The target was a pyrin domain-containing protein from Toxicofera.

Target sequence: MEELQESLEDVLLFALDDLHGEDFKRFKNKLHFSYLEGKDPIPWSKLKNANTLDVLQLLLEVYGEQGAQDATVKVLRAINMRDSASRLQKWN

Starting minibinder sequence: SSNLSEEAVEALRDPKKRRRVAREMIERGLLASKEDLKELAKQMLRRGFSKDDVGEVGEALLIIARRKGNERLAAEAAEVFQEAMERLDAAQ

Structure prediction before any mutation:
């Protein structure tokens, strides 16, 4: 039986969409203040009204594909979404 | 008691003055410890700063601290101001 291969972008979007209500707000707050890859924070002006797709696009723009995965895992762990972080980290 | 003047704290609300006032607070040693940062955040919340303004002030402090090579202050500013934003989210 053939398995459908999901892209990294699909997997990241699913992880972000799985953040319900206050967890997505906590994700954005934490991402804003995170020191990832030695880069300045993503400006709050870009995050305050961002939906999950917008956040995905920002992560990819700032960090690239591998960096976006690493950044998302780190932020998910920091907000105690440990199962989501582990699944994303193991996807490769 | 606070070493922060009411006028300086209120000036952080103005986007045009924010970065300069934040830099002056750091340079004058008024934000030397995590306790100082917590007091600033507390005063901003008591004065009714919006979540967006709290996020922008935290961003400025973090960037200024990093540019001065003070990674401890940058990390503490990130922690304190993320928590302040979460408190404002919880109050809504």
């Amino acid at each position: 039986m053939e398995e459908l291969q999901e892209s990294l972008e699909d997997v990241l979007l699913f992880a972000l969409d799985d953040l319900h209500g206050e967890d997505f707000k906590r994700f954005k707050n934490k991402l804003h203040f995170s020191y990832l890859e030695g880069k300045d924070p993503i400006p709050w002006s870009k995050l305050k009204n961002a939906n999950t797709l917008d956040v995905l696009q920002l992560l990819l723009e700032v960090y690239g594909e591998q960096g976006a995965q690493d950044a998302t895992v780190k932020v998910l762990r920091a907000i105690n979404m440990r199962d989501s972080a582990s699944r994303l980290q193991k996807w490769n | 008691s606070s070493n922060l003047s009411e006028e300086a704290v209120e000036a952080l609300r103005d986007p045009k003055k924010r970065r300069r006032v934040a830099r002056e607070m750091i340079e004058r040693g008024l934000l030397a410890s995590k306790e100082d940062l917590k007091e600033l955040a507390k005063q901003m919340l008591r004065r009714g700063f919006s979540k967006d303004d709290v996020g922008e002030v935290g961003e400025a402090l973090l960037i200024i601290a990093r540019r001065k090579g003070n990674e401890r202050l940058a990390a503490e500013a990130a922690e304190v101001f993320q928590e302040a934003m979460e408190r404002l989210d919880a109050a809504q």

All structures here were computed rather than measured, so every effect on binding is a prediction.

## Variant 1: position 78

The first mutation put valine in place of Ala78, a residue in the binder's fifth helix that rested against the target's Phe33. Assuming the binder acquired this valine, the complex was predicted to be far less stable than with the starting design, which remained the running best. No reliable bound arrangement emerged. Valine branches close to the backbone, and the space beside the aromatic ring may have been too tight for it.

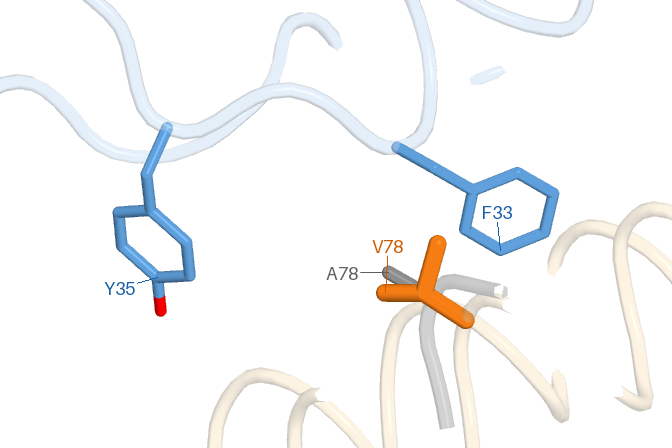
Valine in place of binder Ala78 near target Phe33 and Tyr35, with the old side chain gray, the new one orange and the target's residues blue. In every panel, a dashed line is a polar contact in that particular model; some don't hold up in repeat predictions, and the text doesn't count them.

## Variant 2: positions 51, 59 and 66

The binder's fourth helix received glutamate in place of Lys51, leucine in place of Glu59 and asparagine in place of Arg66. Lys51 had hydrogen-bonded to target Asn29 and lain against target Trp44. Glu59 had touched target His32 and hydrogen-bonded to the Trp44 backbone, while Arg66 had leaned on target Tyr35. In the presence of these mutations, predicted binding appeared diminished.

Glu51 only grazed Trp44, Leu59 met target His32 and Pro41 without the backbone bond, and Asn66 stayed on Tyr35. Other contacts shifted too: binder Asp89, for example, traded its bond to Asn29 for a salt bridge with target Lys25. The lost hydrogen bonds may have outweighed the gains, though no single mutation could be blamed.

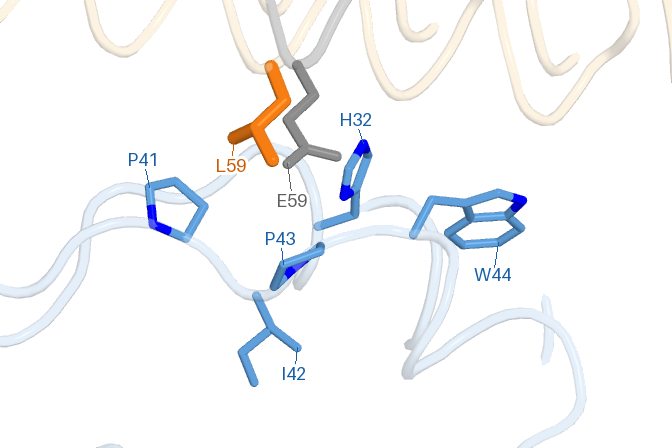
Leucine in place of binder Glu59, with target His32, Pro41, Pro43 and Trp44.

## Variant 3: positions 55, 56 and 82

This binder had leucine in place of both Gly55 and Glu56 in helix 4, and arginine in place of Gln82 in helix 5. Gly55 had made a backbone hydrogen bond to target His32, Glu56 had brushed target Trp44 and Ser45, and Gln82 had lain across target Asn29, Lys30 and Phe33. On evaluation, it was predicted to bind far more weakly than the running best. Its placement on the target was uncertain. Crowding at position 55 was a plausible cause, but the mutations were not separated.

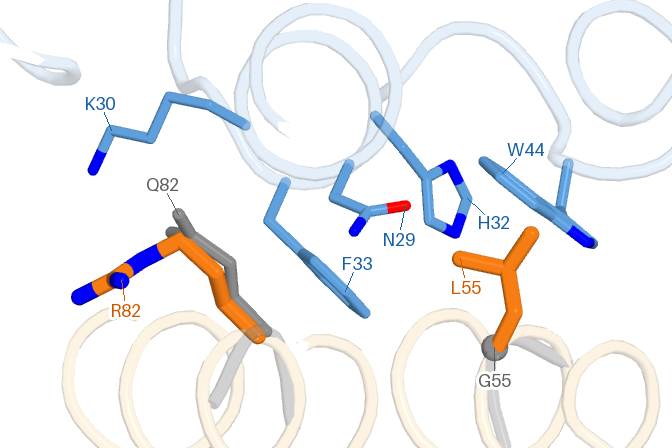
Arginine in place of binder Gln82 and leucine in place of Gly55, laid onto the earlier design's pose beside target Asn29, Lys30, His32, Phe33 and Trp44.

## Variant 4: position 51

Aspartate went in place of binder Lys51, the partner of target Asn29 and Trp44. In this variant, the modelled association was far weaker than in the running best, and no dependable contacts could be read. Aspartate is short and normally cannot donate a side-chain hydrogen bond, so it probably replaced neither lysine's amino group nor the hydrocarbon stretch that lay along the tryptophan.

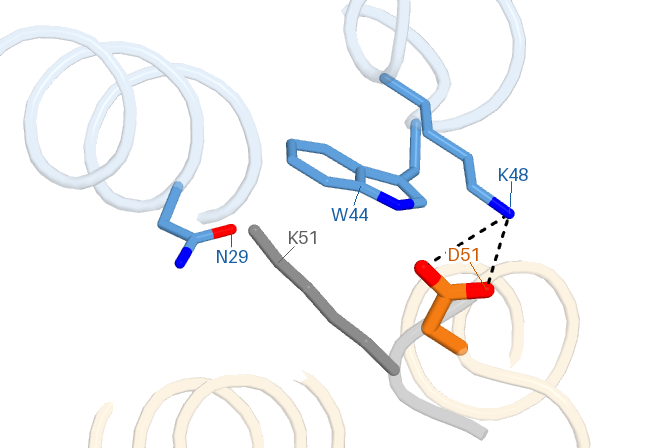
Aspartate in place of binder Lys51, with target Asn29, Trp44 and Lys48.

## Variant 5: position 78

Arginine was put in place of binder Ala78, whose methyl group touched target Phe33. The predicted effect on the pairing with the target was strongly unfavorable. The binder found no well-defined position, perhaps because a long, charged side chain fitted poorly into a close, nonpolar contact.

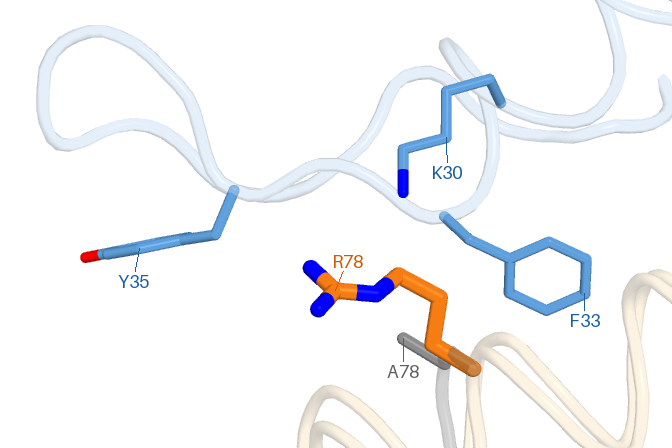
Arginine in place of binder Ala78, with target Lys30, Phe33 and Tyr35.

## Variant 6: position 59

Isoleucine stood in place of binder Glu59, which had contacted the target's His32 and hydrogen-bonded to its Trp44 backbone. Carrying this mutation, the binder was expected to attach much less firmly. No trustworthy complex was obtained. Like leucine in variant 2, isoleucine cannot accept a hydrogen bond with its side chain, which suggested that this stretch of target backbone needed a polar partner.

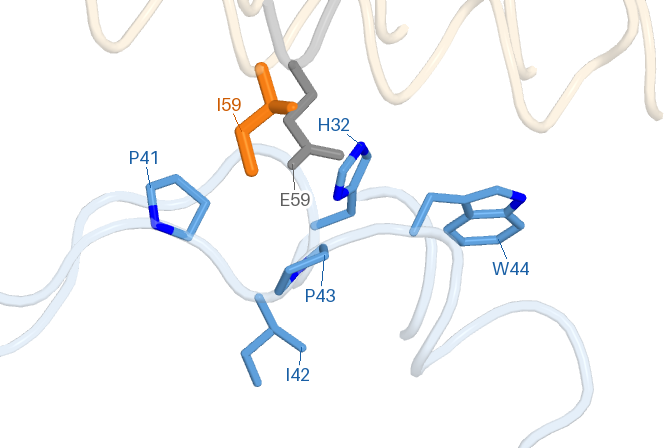
Isoleucine in place of binder Glu59, with target His32, Pro41, Pro43 and Trp44.

## Variant 7: position 78

Next came lysine in place of binder Ala78, beside target Phe33. Once the binder acquired it, the computed complex was far less stable, and its geometry was unresolved. Flexible lysine fared like arginine and uncharged valine, so size seemed a likelier common cause than charge.

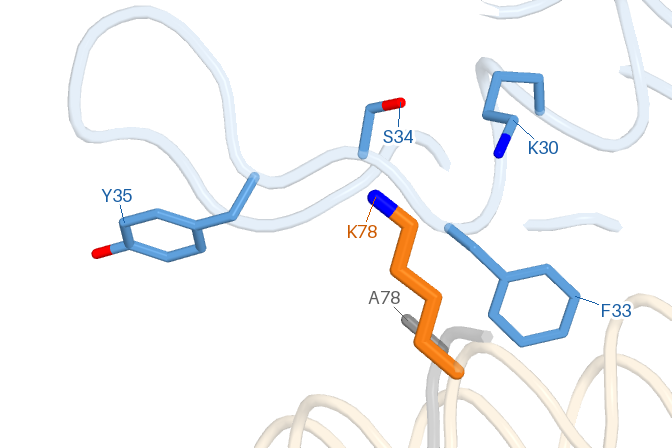
Lysine in place of binder Ala78, with target Lys30, Phe33, Ser34 and Tyr35.

## Variant 8: position 89

Glutamate was introduced in place of Asp89, which hydrogen-bonded to target Asn29 from late in the binder's fifth helix. With glutamate present, modelled binding appeared greatly diminished, leaving no credible interface to inspect. The charge was unchanged, and the extra methylene may have misaligned the carboxylate, but the contacts did not explain so large an effect.

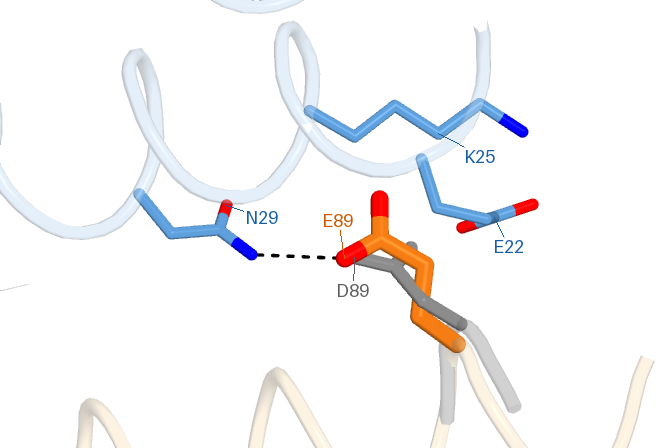
Glutamate in place of binder Asp89, with target Glu22, Lys25 and Asn29.

## Variant 9: position 51

Alanine was evaluated in place of binder Lys51, which had reached target Asn29 and Trp44. This binder was predicted to bind far more weakly than the running best and could not be placed with confidence. Since alanine adds no negative charge, the loss of lysine's own contacts seemed enough to account for both this result and the aspartate one.

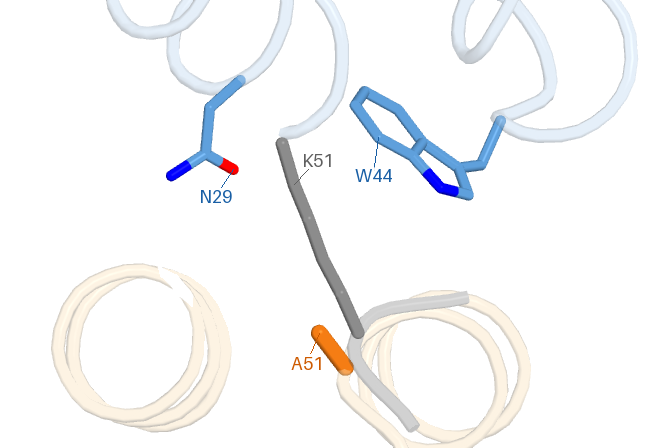
Alanine in place of binder Lys51, with target Asn29 and Trp44.

## Variant 10: positions 62, 78 and 85

The binder took isoleucine in place of Leu62 in helix 4, and leucine in place of both Ala78 and Met85 in helix 5. Each original residue had touched target Phe33. Leu62 had also met target Tyr35 and Pro41, and Met85 target Asn29 and Trp44. In this variant, the predicted hold on the target was far weaker than in the running best.

No convincing binding mode remained. All the replacements were hydrophobic, so shape probably mattered as well. Enlarging position 78 might have sufficed, leaving the other mutations' effects unknown.

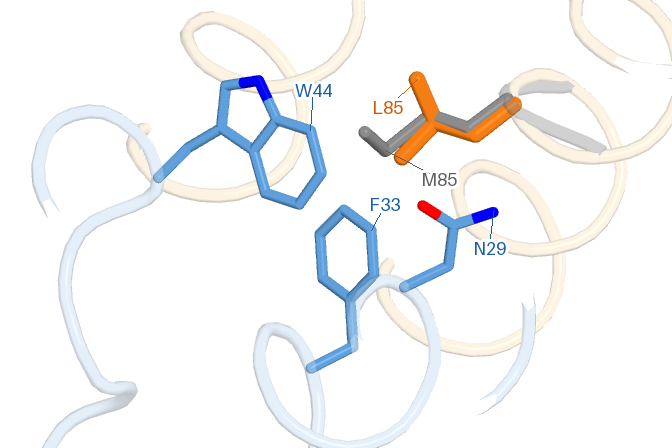
Leucine in place of binder Met85, laid onto the earlier design's pose beside target Asn29, Phe33 and Trp44.

## Variant 11: position 81

Asparagine went in place of Phe81, which sat against target Phe33 from the binder's fifth helix. For binding to the target, the prediction was highly unfavorable. The bound structure was too uncertain to interpret, but a small polar amide was presumably a poor substitute for a broad ring meeting another ring.

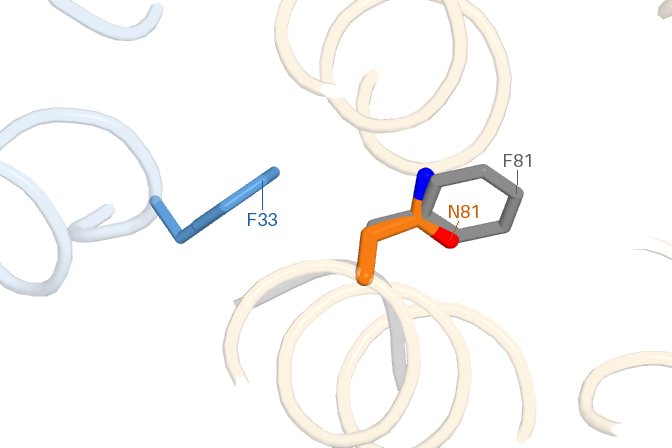
Asparagine in place of binder Phe81, with target Phe33.

## Variant 12: positions 75, 81 and 86

Binder helix 5 received valine in place of Ala75, lysine in place of Phe81 and isoleucine in place of Glu86. Ala75 had made no lasting target contact, Phe81 had pressed on target Phe33, and Glu86 had skimmed target Arg26 and Asn29. Carrying these mutations, the binder was expected to attach far less firmly. It had no clear docking position. Losing the ring was a likely contributor, given variant 11, though the other mutations may have mattered too.

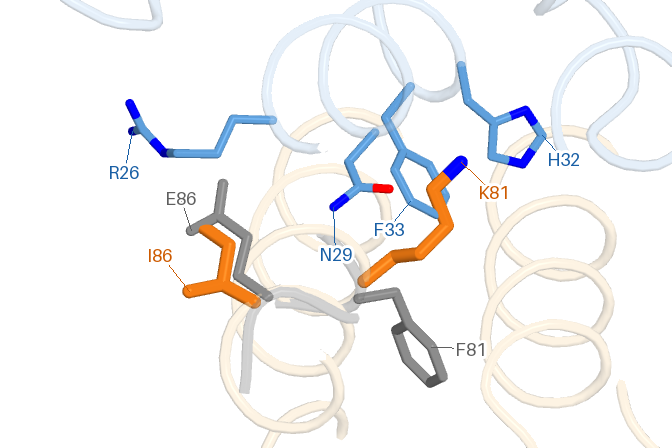
Lysine in place of binder Phe81 and isoleucine in place of Glu86, laid onto the earlier design's pose beside target Arg26, Asn29, His32 and Phe33.

## Variant 13: position 52

Serine was put in place of Asp52 in binder helix 4. The aspartate had nestled against target Trp44, hydrogen-bonded to it and formed a salt bridge with target Lys48. Assuming the binder took up serine, the complex was predicted to be less stable.

Ser52 scarcely reached either partner, and binder Glu59 lost its bond to the Trp44 backbone. Serine apparently lacked the length and charge to secure this part of the interface.

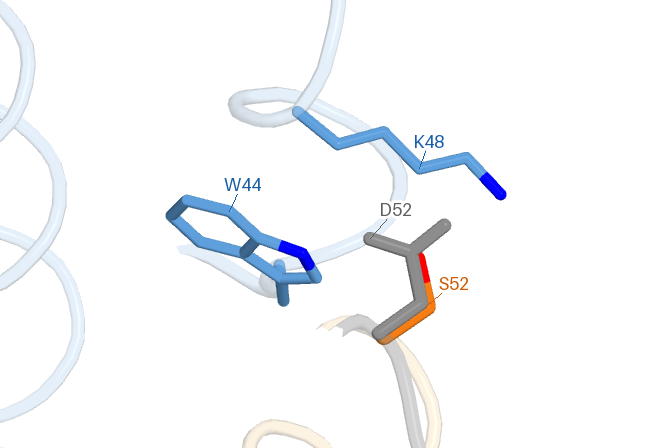
Serine in place of binder Asp52, with target Trp44 and Lys48.

## Variant 14: position 55

Alanine stood in place of binder Gly55, which had made a backbone hydrogen bond to target His32. In the presence of alanine, predicted binding appeared enhanced, and this variant became the running best.

Ala55 kept the bond and also touched target Trp44, while binder Glu71 gained a hydrogen bond to target Tyr35. The methyl group probably filled a small gap, and alanine also favors a helix more than glycine does. A gap that small might have excluded the leucine of variant 3.

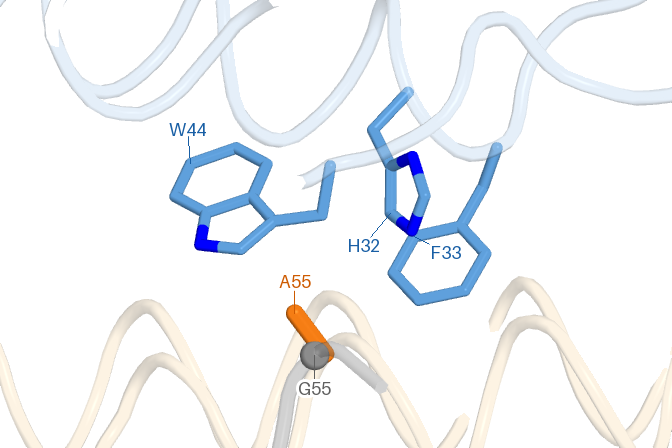
Alanine in place of binder Gly55, with target His32, Phe33 and Trp44.

## Variant 15: position 16

With Ala55 retained, alanine was evaluated in place of Lys16, a binder loop residue with no persistent target contact. This binder was predicted to bind about as strongly as the running best, and the mutation was not kept. Ala16 did not engage the target either, which probably explained the indifference.

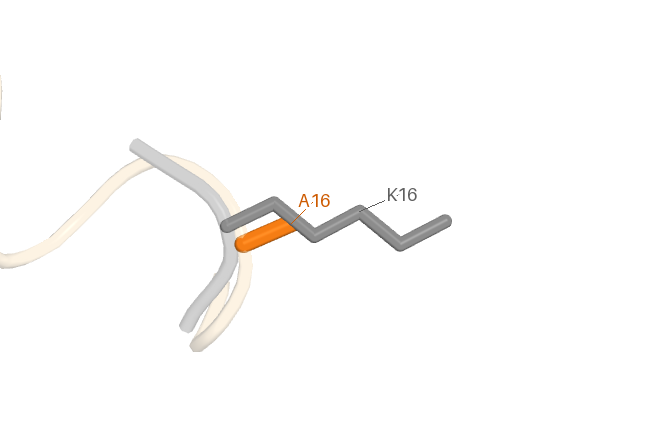
Alanine in place of binder Lys16, with no target residue close enough to be drawn.

## Variant 16: position 86

Aspartate went in place of binder Glu86, which had only lightly touched target Arg26 and Asn29. In this variant, the computed association was stronger than in the running best, so Asp86 was carried forward with Ala55.

Asp86 hydrogen-bonded to Asn29, although the bond between binder Glu71 and target Tyr35 disappeared. The shorter side chain probably held its carboxylate at a better distance from the amide, with less flexibility to lose on binding.

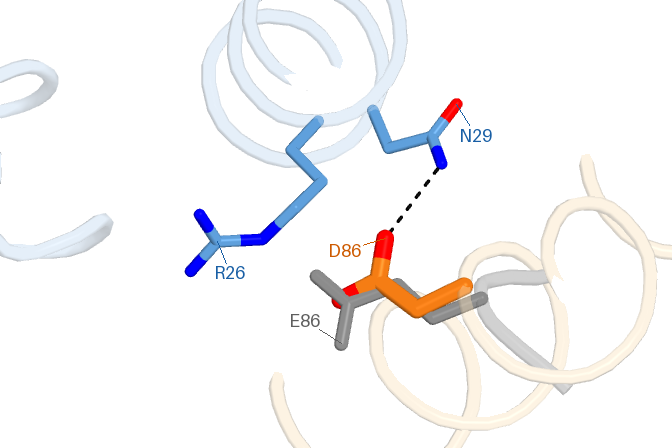
Aspartate in place of binder Glu86, with target Arg26 and Asn29.

## Variant 17: positions 11, 67 and 74

The binder received leucine in place of Ala11 in helix 1, glutamate in place of Arg67 in helix 4 and glutamine in place of Ala74 in helix 5. Ala11 had lacked a regular target partner, Arg67 had grazed target Asp40, and Ala74 had brushed target Tyr35. Carrying these mutations, the binder was expected to attach more firmly, and it became the running best.

Neither Leu11 nor Glu67 held a consistent target contact, and Gln74 still only brushed Tyr35. Binder Leu62 and Ile63 lost contact with target Pro41, and binder Arg66 lost a hydrogen bond to the backbone of target Lys39. The contacts did not explain the gain, and no mutation could be credited alone.

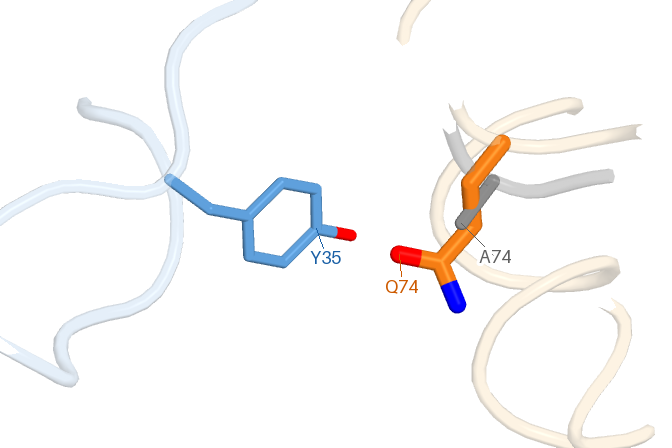
Glutamine in place of binder Ala74, with target Tyr35.

## The overall best and the target's preferences

Variant 17 was the overall best, with far better predicted binding than the starting design. It carried the new residues Leu11, Ala55, Glu67, Gln74 and Asp86.

Final sequence: SSNLSEEAVELLRDPKKRRRVAREMIERGLLASKEDLKELAKQMLRRGFSKDDVAEVGEALLIIAREKGNERLQAEAAEVFQEAMDRLDAAQ

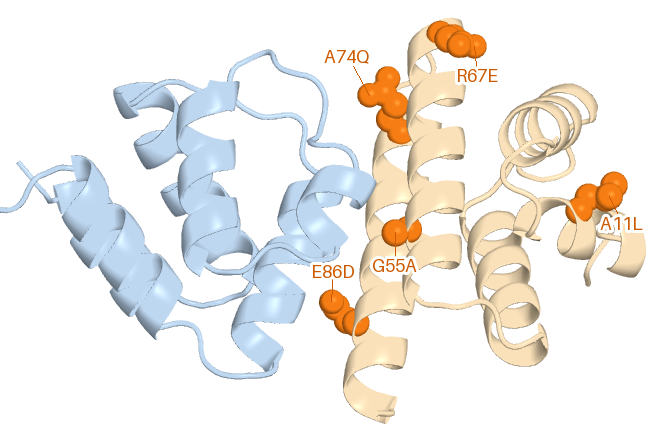
The whole final complex, with the target pale blue, the binder pale orange and the side chains that differ from the start as orange spheres.

The predictions favored an interface built on binder helices 4 and 5, with a closely fitted nonpolar patch around target Phe33. That patch used a small alanine at binder position 78 and an aromatic ring at 81. Binder Leu62, Gln82 and Met85 completed it, and binder Arg66 met target Tyr35 and Asp40 nearby, although these residues were never mutated alone.

Around target His32 and Trp44, the predictions favored a binder with aspartate at 52, alanine at 55 and a glutamate at 59 that could bond to the target's backbone. Target Asn29 was best served by polar binder side chains of particular lengths: a long lysine at 51 and short aspartates at 86 and 89.

The predictions argued against enlarging binder Ala78, shortening Lys51, putting serine in place of Asp52, making Glu59 hydrophobic, exchanging Phe81 for a polar residue or lengthening Asp89. At this interface, a single carbon was enough to move predicted binding in either direction.